The binder covers a surface of bacterial large ribosomal subunit protein bL28 made of short strands, the loop between them and parts of the neighbouring helices. Exposed nonpolar side chains lie there beside charged ones and open backbone.

Target sequence: MSRKCAVTGKGVQTGNNVSHANNKSRRRWLPNLQETSLLSDTLGRMVRLRLSTNGIRTIEHKGGLDAALLDIPDARLNQDARRVKKQIQKAIEAKKATA

Starting nanobody: DVQLVESGGGLVQPGGSLRLSCAASGDISRIAILGWYRQAPGKQRELVATISRSGFIHYADSVKGRFTISRDNAKNTVYLQMNSLRPEDTAVYYCNAVTQRPGMKGKKYWGQGTLVTVSS

The two are predicted to dock like this:
């Protein structure tokens, strides 16, 4: 099971162990990673990636899945996201080659 | 919500041609991908062709070179030109739209289907 957001590289986030009286409800807990289906205009299909809420916001801020993956360095992407990025790059290059 | 209405299905001889049309209406400004799928009796629905808003086109291997997808943005209509039809192309053909939604998730919409029969 992947415990790492596809585009932020964030894994399990450890909350603090403070007392309940001083607690902001942050504890040791798994990040809320969800398998999310996102649109790829370039690939012409939905792409499933495991993403946190912050990951989804990052993609939205960058203008969609394709733009986000092309903008984010490979080192920050998990394996699944890097694979999708390569497919997007390949499709763009193939379209240029036939233009 | 998006409404899709297919037309152009019918009976055709092997080697013949048909042109399917799919008119989109409703909340069409958010449509990012238009396409065609088909379902033969006893089989799963399969991709035939898609065209994205940016003009990226994809075809199933079984139809490459024979089918052409195109779009008329002024009419909000997508077409599937089917040439060199074979009996194995017999299926109900469905128009599909994928919209962008908040959070960049897509939502899929389907037409009612149009039957294409290629008789041997």

Residues are numbered sequentially along each chain, not by an antibody scheme. All structures are computed, and every statement about binding comes from a predicted score for the interface, not a measurement.

Initially, the binder's CDR1 rests against target Leu39, CDR2 meets the loop around target Asp41, and CDR3 reaches the helix carrying target Glu60. Each mutant is made from, and compared with, the working design, the best so far.

## Mutant 1: Phe56 to Val

Changing Phe56 to Val in CDR2 is predicted to weaken binding. The ring lies against target Thr42, Ile92 and Lys95, whereas the mutant has no reliable placement. Valine is probably too short to span loop and helix.

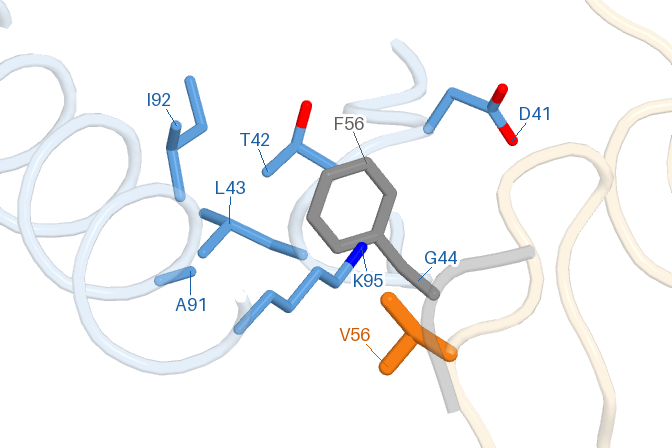
Binder Phe56 to Val near target Thr42, Ile92 and Lys95, with the old side chain gray, the new one orange and target residues blue. The close-ups each come from a single predicted structure, whose polar contacts are dashed; the text goes by what most predictions agree on, which may be fewer bonds.

## Mutant 2: Ala32 to Ile

With Ala32 changed to Ile in CDR1, the modelled interaction gets weaker. Alanine already touches target Leu39, and the mutant's position is uncertain, suggesting little room for a branched side chain.

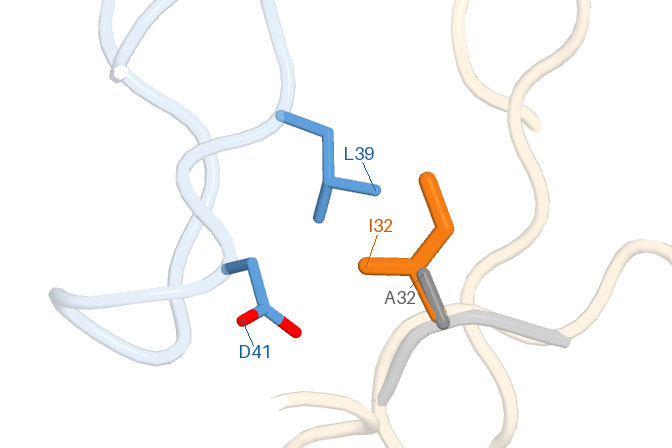
Ala32 to Ile, laid onto the earlier pose, with target Leu39 and Asp41.

## Mutant 3: Thr50 to Phe

The CDR2 mutation Thr50 to Phe is inferior by the score. Threonine only grazes target Gly44, and with phenylalanine no dependable pose emerges. The ring may crowd the target's backbone.

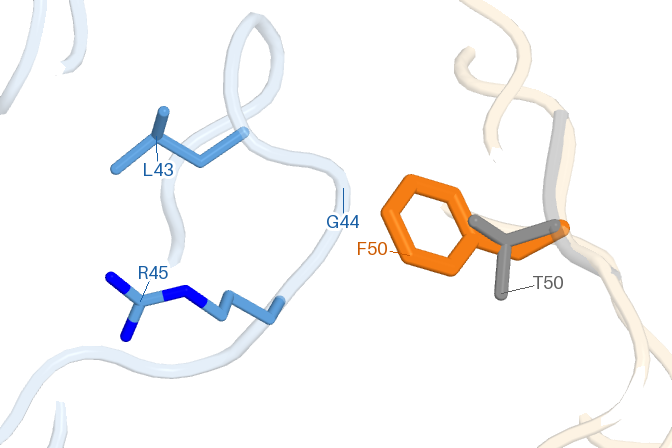
Thr50 to Phe, laid onto the earlier pose, with target Leu43, Gly44 and Arg45.

## Mutant 4: Gly103 to Ile

Gly103 to Ile, in CDR3, is predicted to destabilize the complex. Glycine brushes target Leu38, Ile56 and Glu60, but the mutant cannot be placed with confidence. Isoleucine may add too much bulk or restrict the loop's backbone.

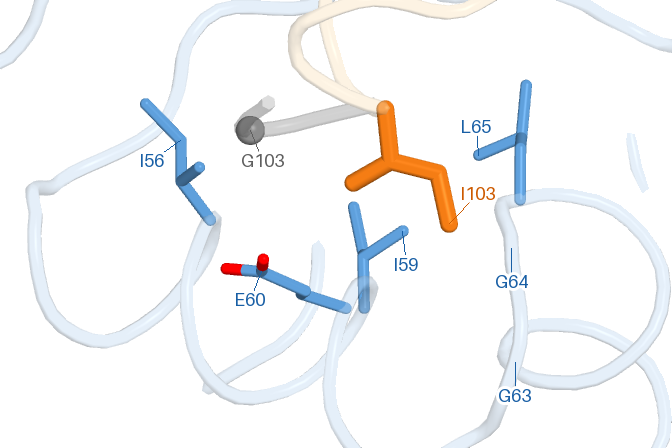
Gly103 to Ile, laid onto the earlier pose, with target Ile56, Ile59 and Glu60.

## Mutant 5: Gly103 to Leu

The Gly103 to Leu mutant is expected to be a weaker binder. Glycine's light contacts again give way to an uncertain pose. Leucine branches farther from the backbone than isoleucine, so the shared problem is probably size or the loss of glycine's flexibility.

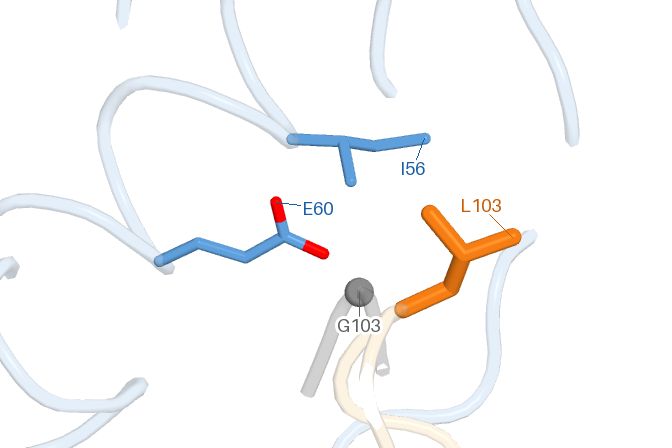
Gly103 to Leu beside target Ile56 and Glu60.

## Mutant 6: Met104 to Gln

Replacing Met104 with Gln in CDR3 weakens the modelled interaction. Methionine lies against target Ile59, Glu60 and Gly64 and makes a backbone hydrogen bond with target Leu39. The mutant has no settled position, plausibly because a polar amide suits this partly nonpolar patch poorly.

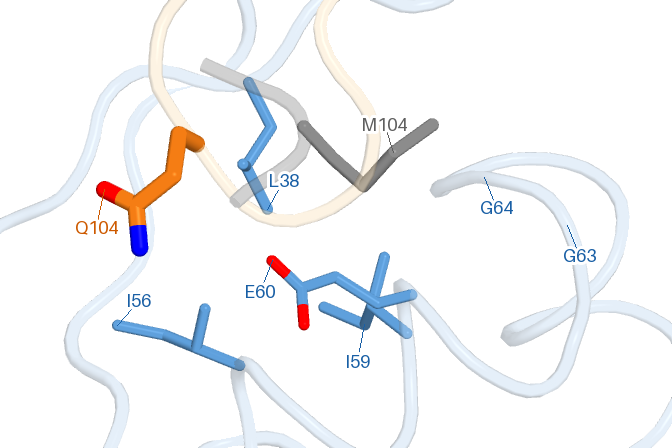
Met104 to Gln near target Ile59, Glu60 and Gly64.

## Mutant 7: Gly106 to Tyr

Gly106 to Tyr, in CDR3, is predicted to bind much more tightly. Glycine only skims target Ser37, Leu39 and Met46, while tyrosine presses against Ser37 and Met46, probably covering strand surface that was left open.

CDR2 also adjusts. Binder Ser54 and Phe56 gain contacts with target Asp41, and binder His58 meets target Arg45. Phe56 leaves target Ile92, and His58 loses its hydrogen bonds to the target loop. This mutant becomes the working design.

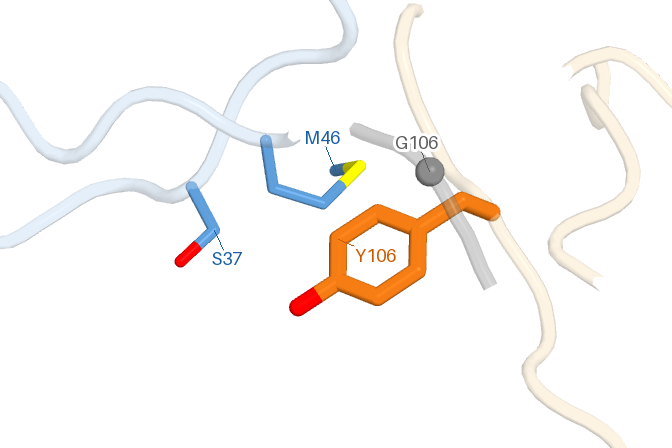
Gly106 to Tyr with target Ser37 and Met46.

## Mutant 8: Ile33 to Pro

Changing Ile33 to Pro in CDR1 is predicted to destabilize the complex greatly. Isoleucine touches target Leu39, Gly44 and Arg45, but proline keeps only Leu39. Binder Thr50 and Ser52 also lose hydrogen bonds to the backbone of target Gly44 and Asp41, respectively. Proline's short reach and rigidity may unsettle the neighbouring CDR2.

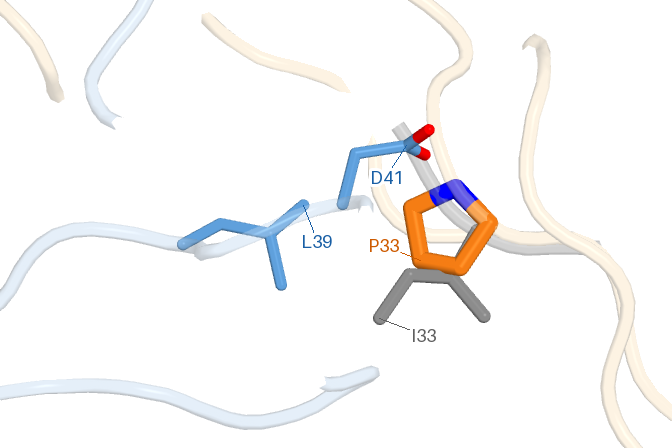
Ile33 to Pro, with the old binder laid onto the new pose, beside target Leu39 and Asp41.

## Mutant 9: Phe56 to Thr

Phe56 to Thr gives an expected weaker binder. Threonine stays against target Asp41, hydrogen-bonds to its backbone and touches target Gly44, but gives up the ring's contacts with target Thr42 and Lys95. Binder Ser52 also loses part of its hold on Asp41. The new bond apparently cannot replace the ring's reach.

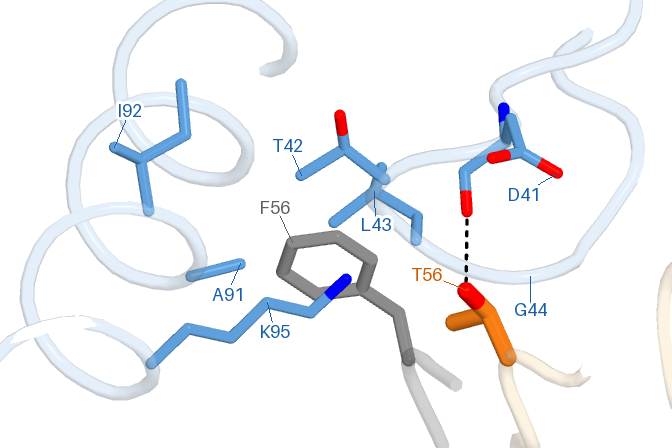
Phe56 to Thr among target Asp41, Thr42, Gly44 and Lys95.

## Mutant 10: Ser52 to Val

The CDR2 mutant Ser52 to Val is far inferior by the score. Serine hydrogen-bonds to both the side chain and the backbone of target Asp41. Valine has no hydroxyl for this role, which likely explains why no trustworthy pose remains.

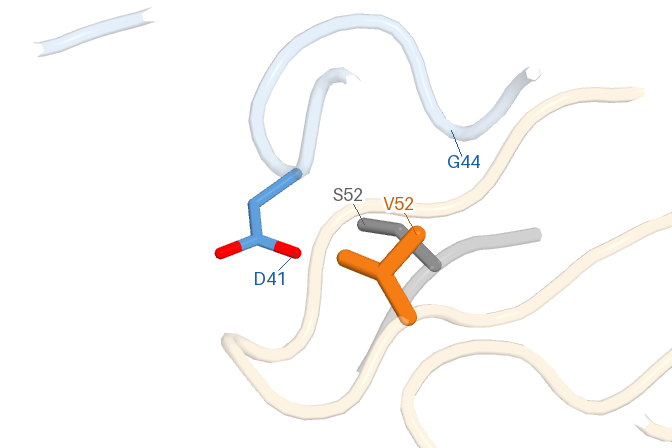
Ser52 to Val with target Asp41 and Gly44.

## Mutant 11: Lys108 to Glu

Lys108 to Glu, in CDR3, is predicted to stabilize the complex. Lysine makes marginal contact with target Met46 and glutamate has no persistent partner, so direct contacts do not explain the result. The charge reversal may suit a target rich in lysine and arginine.

Elsewhere, binder Phe56 trades target Asp41 for Ile92, binder His58 leaves target Arg45 and regains its bonds to the loop, and binder Thr50 loses its bond to target Gly44. Glu108 joins Tyr106 in the working design.

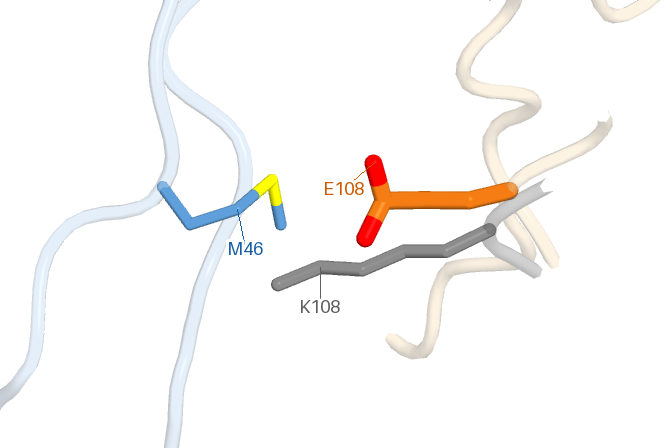
Lys108 to Glu with target Met46.

## Mutant 12: Met104 to Pro

With Met104 changed to Pro, the modelled interaction gets much weaker. Methionine now nestles among target Leu38, Ile56, Ile59, Glu60 and Gly64, while the mutant's placement is unresolved. Together with the glutamine result, this suggests a need for both length and nonpolar character.

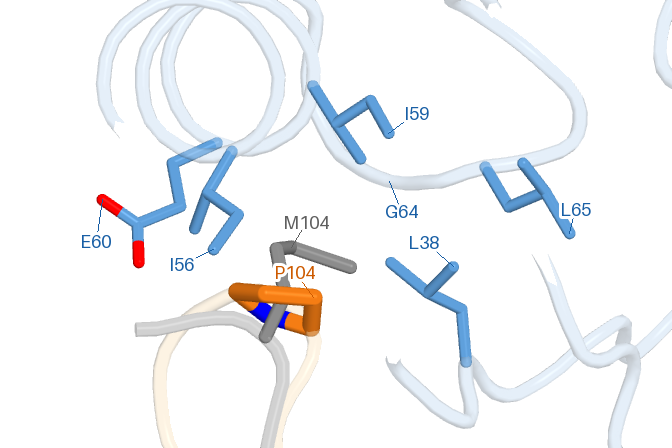
Met104 to Pro near target Leu38, Ile56, Ile59 and Glu60.

## Mutant 13: Phe56 to Leu

The Phe56 to Leu mutant is predicted to bind far more weakly. The ring's contacts with target Thr42, Ile92 and Lys95 give way to an unreliable pose. Leucine is also hydrophobic, so the ring's size or flat shape appears to matter.

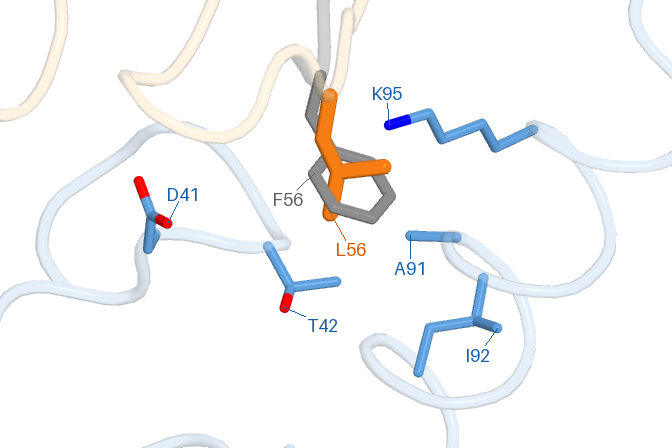
Phe56 to Leu near target Thr42, Ile92 and Lys95.

## Mutant 14: Phe56 to Val

Made alongside Tyr106 and Glu108, Phe56 to Val is expected to give a much weaker binder. Again the model cannot position the mutant once the ring bridging target Thr42, Ile92 and Lys95 is gone. The CDR3 mutations do not appear to compensate.

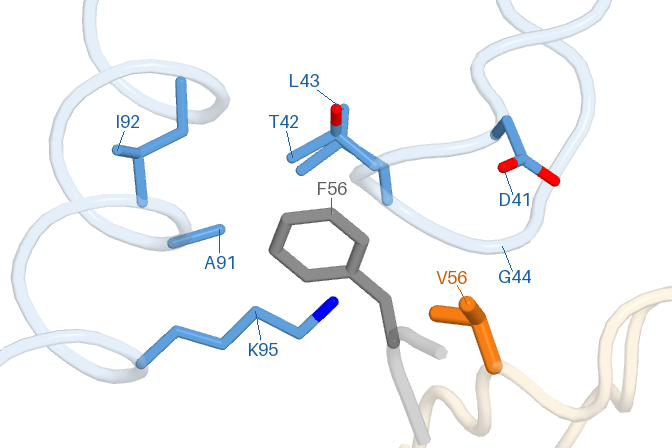
Phe56 to Val with target Thr42, Ile92 and Lys95.

## Mutant 15: Ile33 to Leu

Ile33 to Leu is superior by the score. Isoleucine here touches target Leu39 and Gly44; leucine keeps both and adds Arg45 and Met46. Branching farther from the backbone probably fits these strands better, extending the coverage that proline reduces.

Binder Thr50 recovers its bond to target Gly44, Phe56 shifts from target Ile92 to Asp41, and His58 returns to target Arg45, while binder Ala32 leaves target Leu39. Leu33 is carried into the working design.

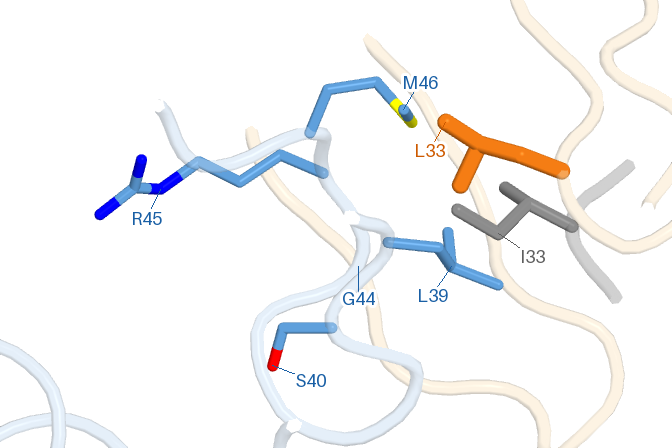
Ile33 to Leu with target Leu39, Gly44, Arg45 and Met46.

## Mutant 16: Phe56 to Val

In the design containing Leu33, Phe56 to Val is predicted to destabilize the complex markedly. Valine touches only target Gly44, in place of Asp41, Thr42 and Lys95. Binder Ser52 and Arg53 also lose contacts with Asp41, suggesting that the ring helps seat CDR2 as a whole.

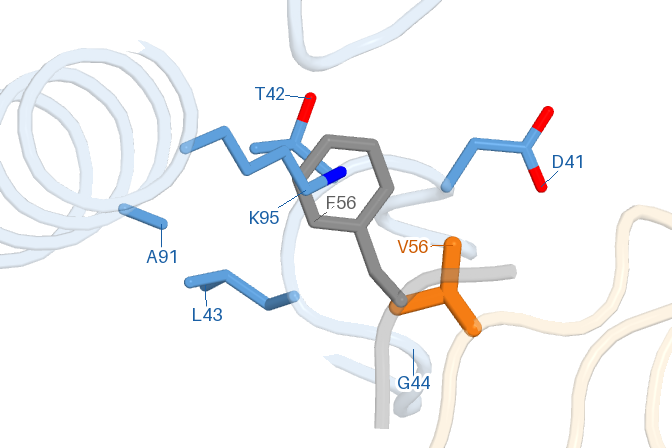
Phe56 to Val among target Asp41, Thr42, Gly44 and Lys95.

## What the target wants from a binder

The best design combines Ile33 to Leu, Gly106 to Tyr and Lys108 to Glu. It is predicted to bind far more tightly than the starting nanobody, although confidence in its modelled interface is only moderate.

Final sequence: DVQLVESGGGLVQPGGSLRLSCAASGDISRIALLGWYRQAPGKQRELVATISRSGFIHYADSVKGRFTISRDNAKNTVYLQMNSLRPEDTAVYYCNAVTQRPGMKYKEYWGQGTLVTVSS

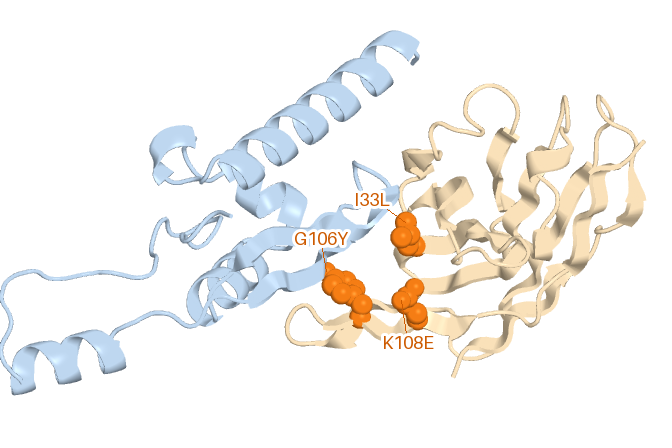
The final complex, with the target pale blue, the binder pale orange and side chains that differ from the start as orange spheres.

On the target's strands, the predictions favor broad coverage of Leu39 and Met46 by leucine at binder position 33 and tyrosine at 106. At the target loop, they favor hydrogen bonds to Asp41 from the hydroxyl of binder Ser52, supported by Arg53 and Ser54, with the ring of binder Phe56 reaching across to target Lys95. Against target Leu38, Ile56 and Ile59, they favor a long nonpolar side chain at binder position 104. Glutamate is preferred to lysine at binder position 108, despite having no steady contact.

The predictions disfavor added bulk at binder positions 32, 50 and 103, proline at 33 or 104, a polar amide at 104, valine at 52, and every smaller, nonaromatic replacement tried at 56.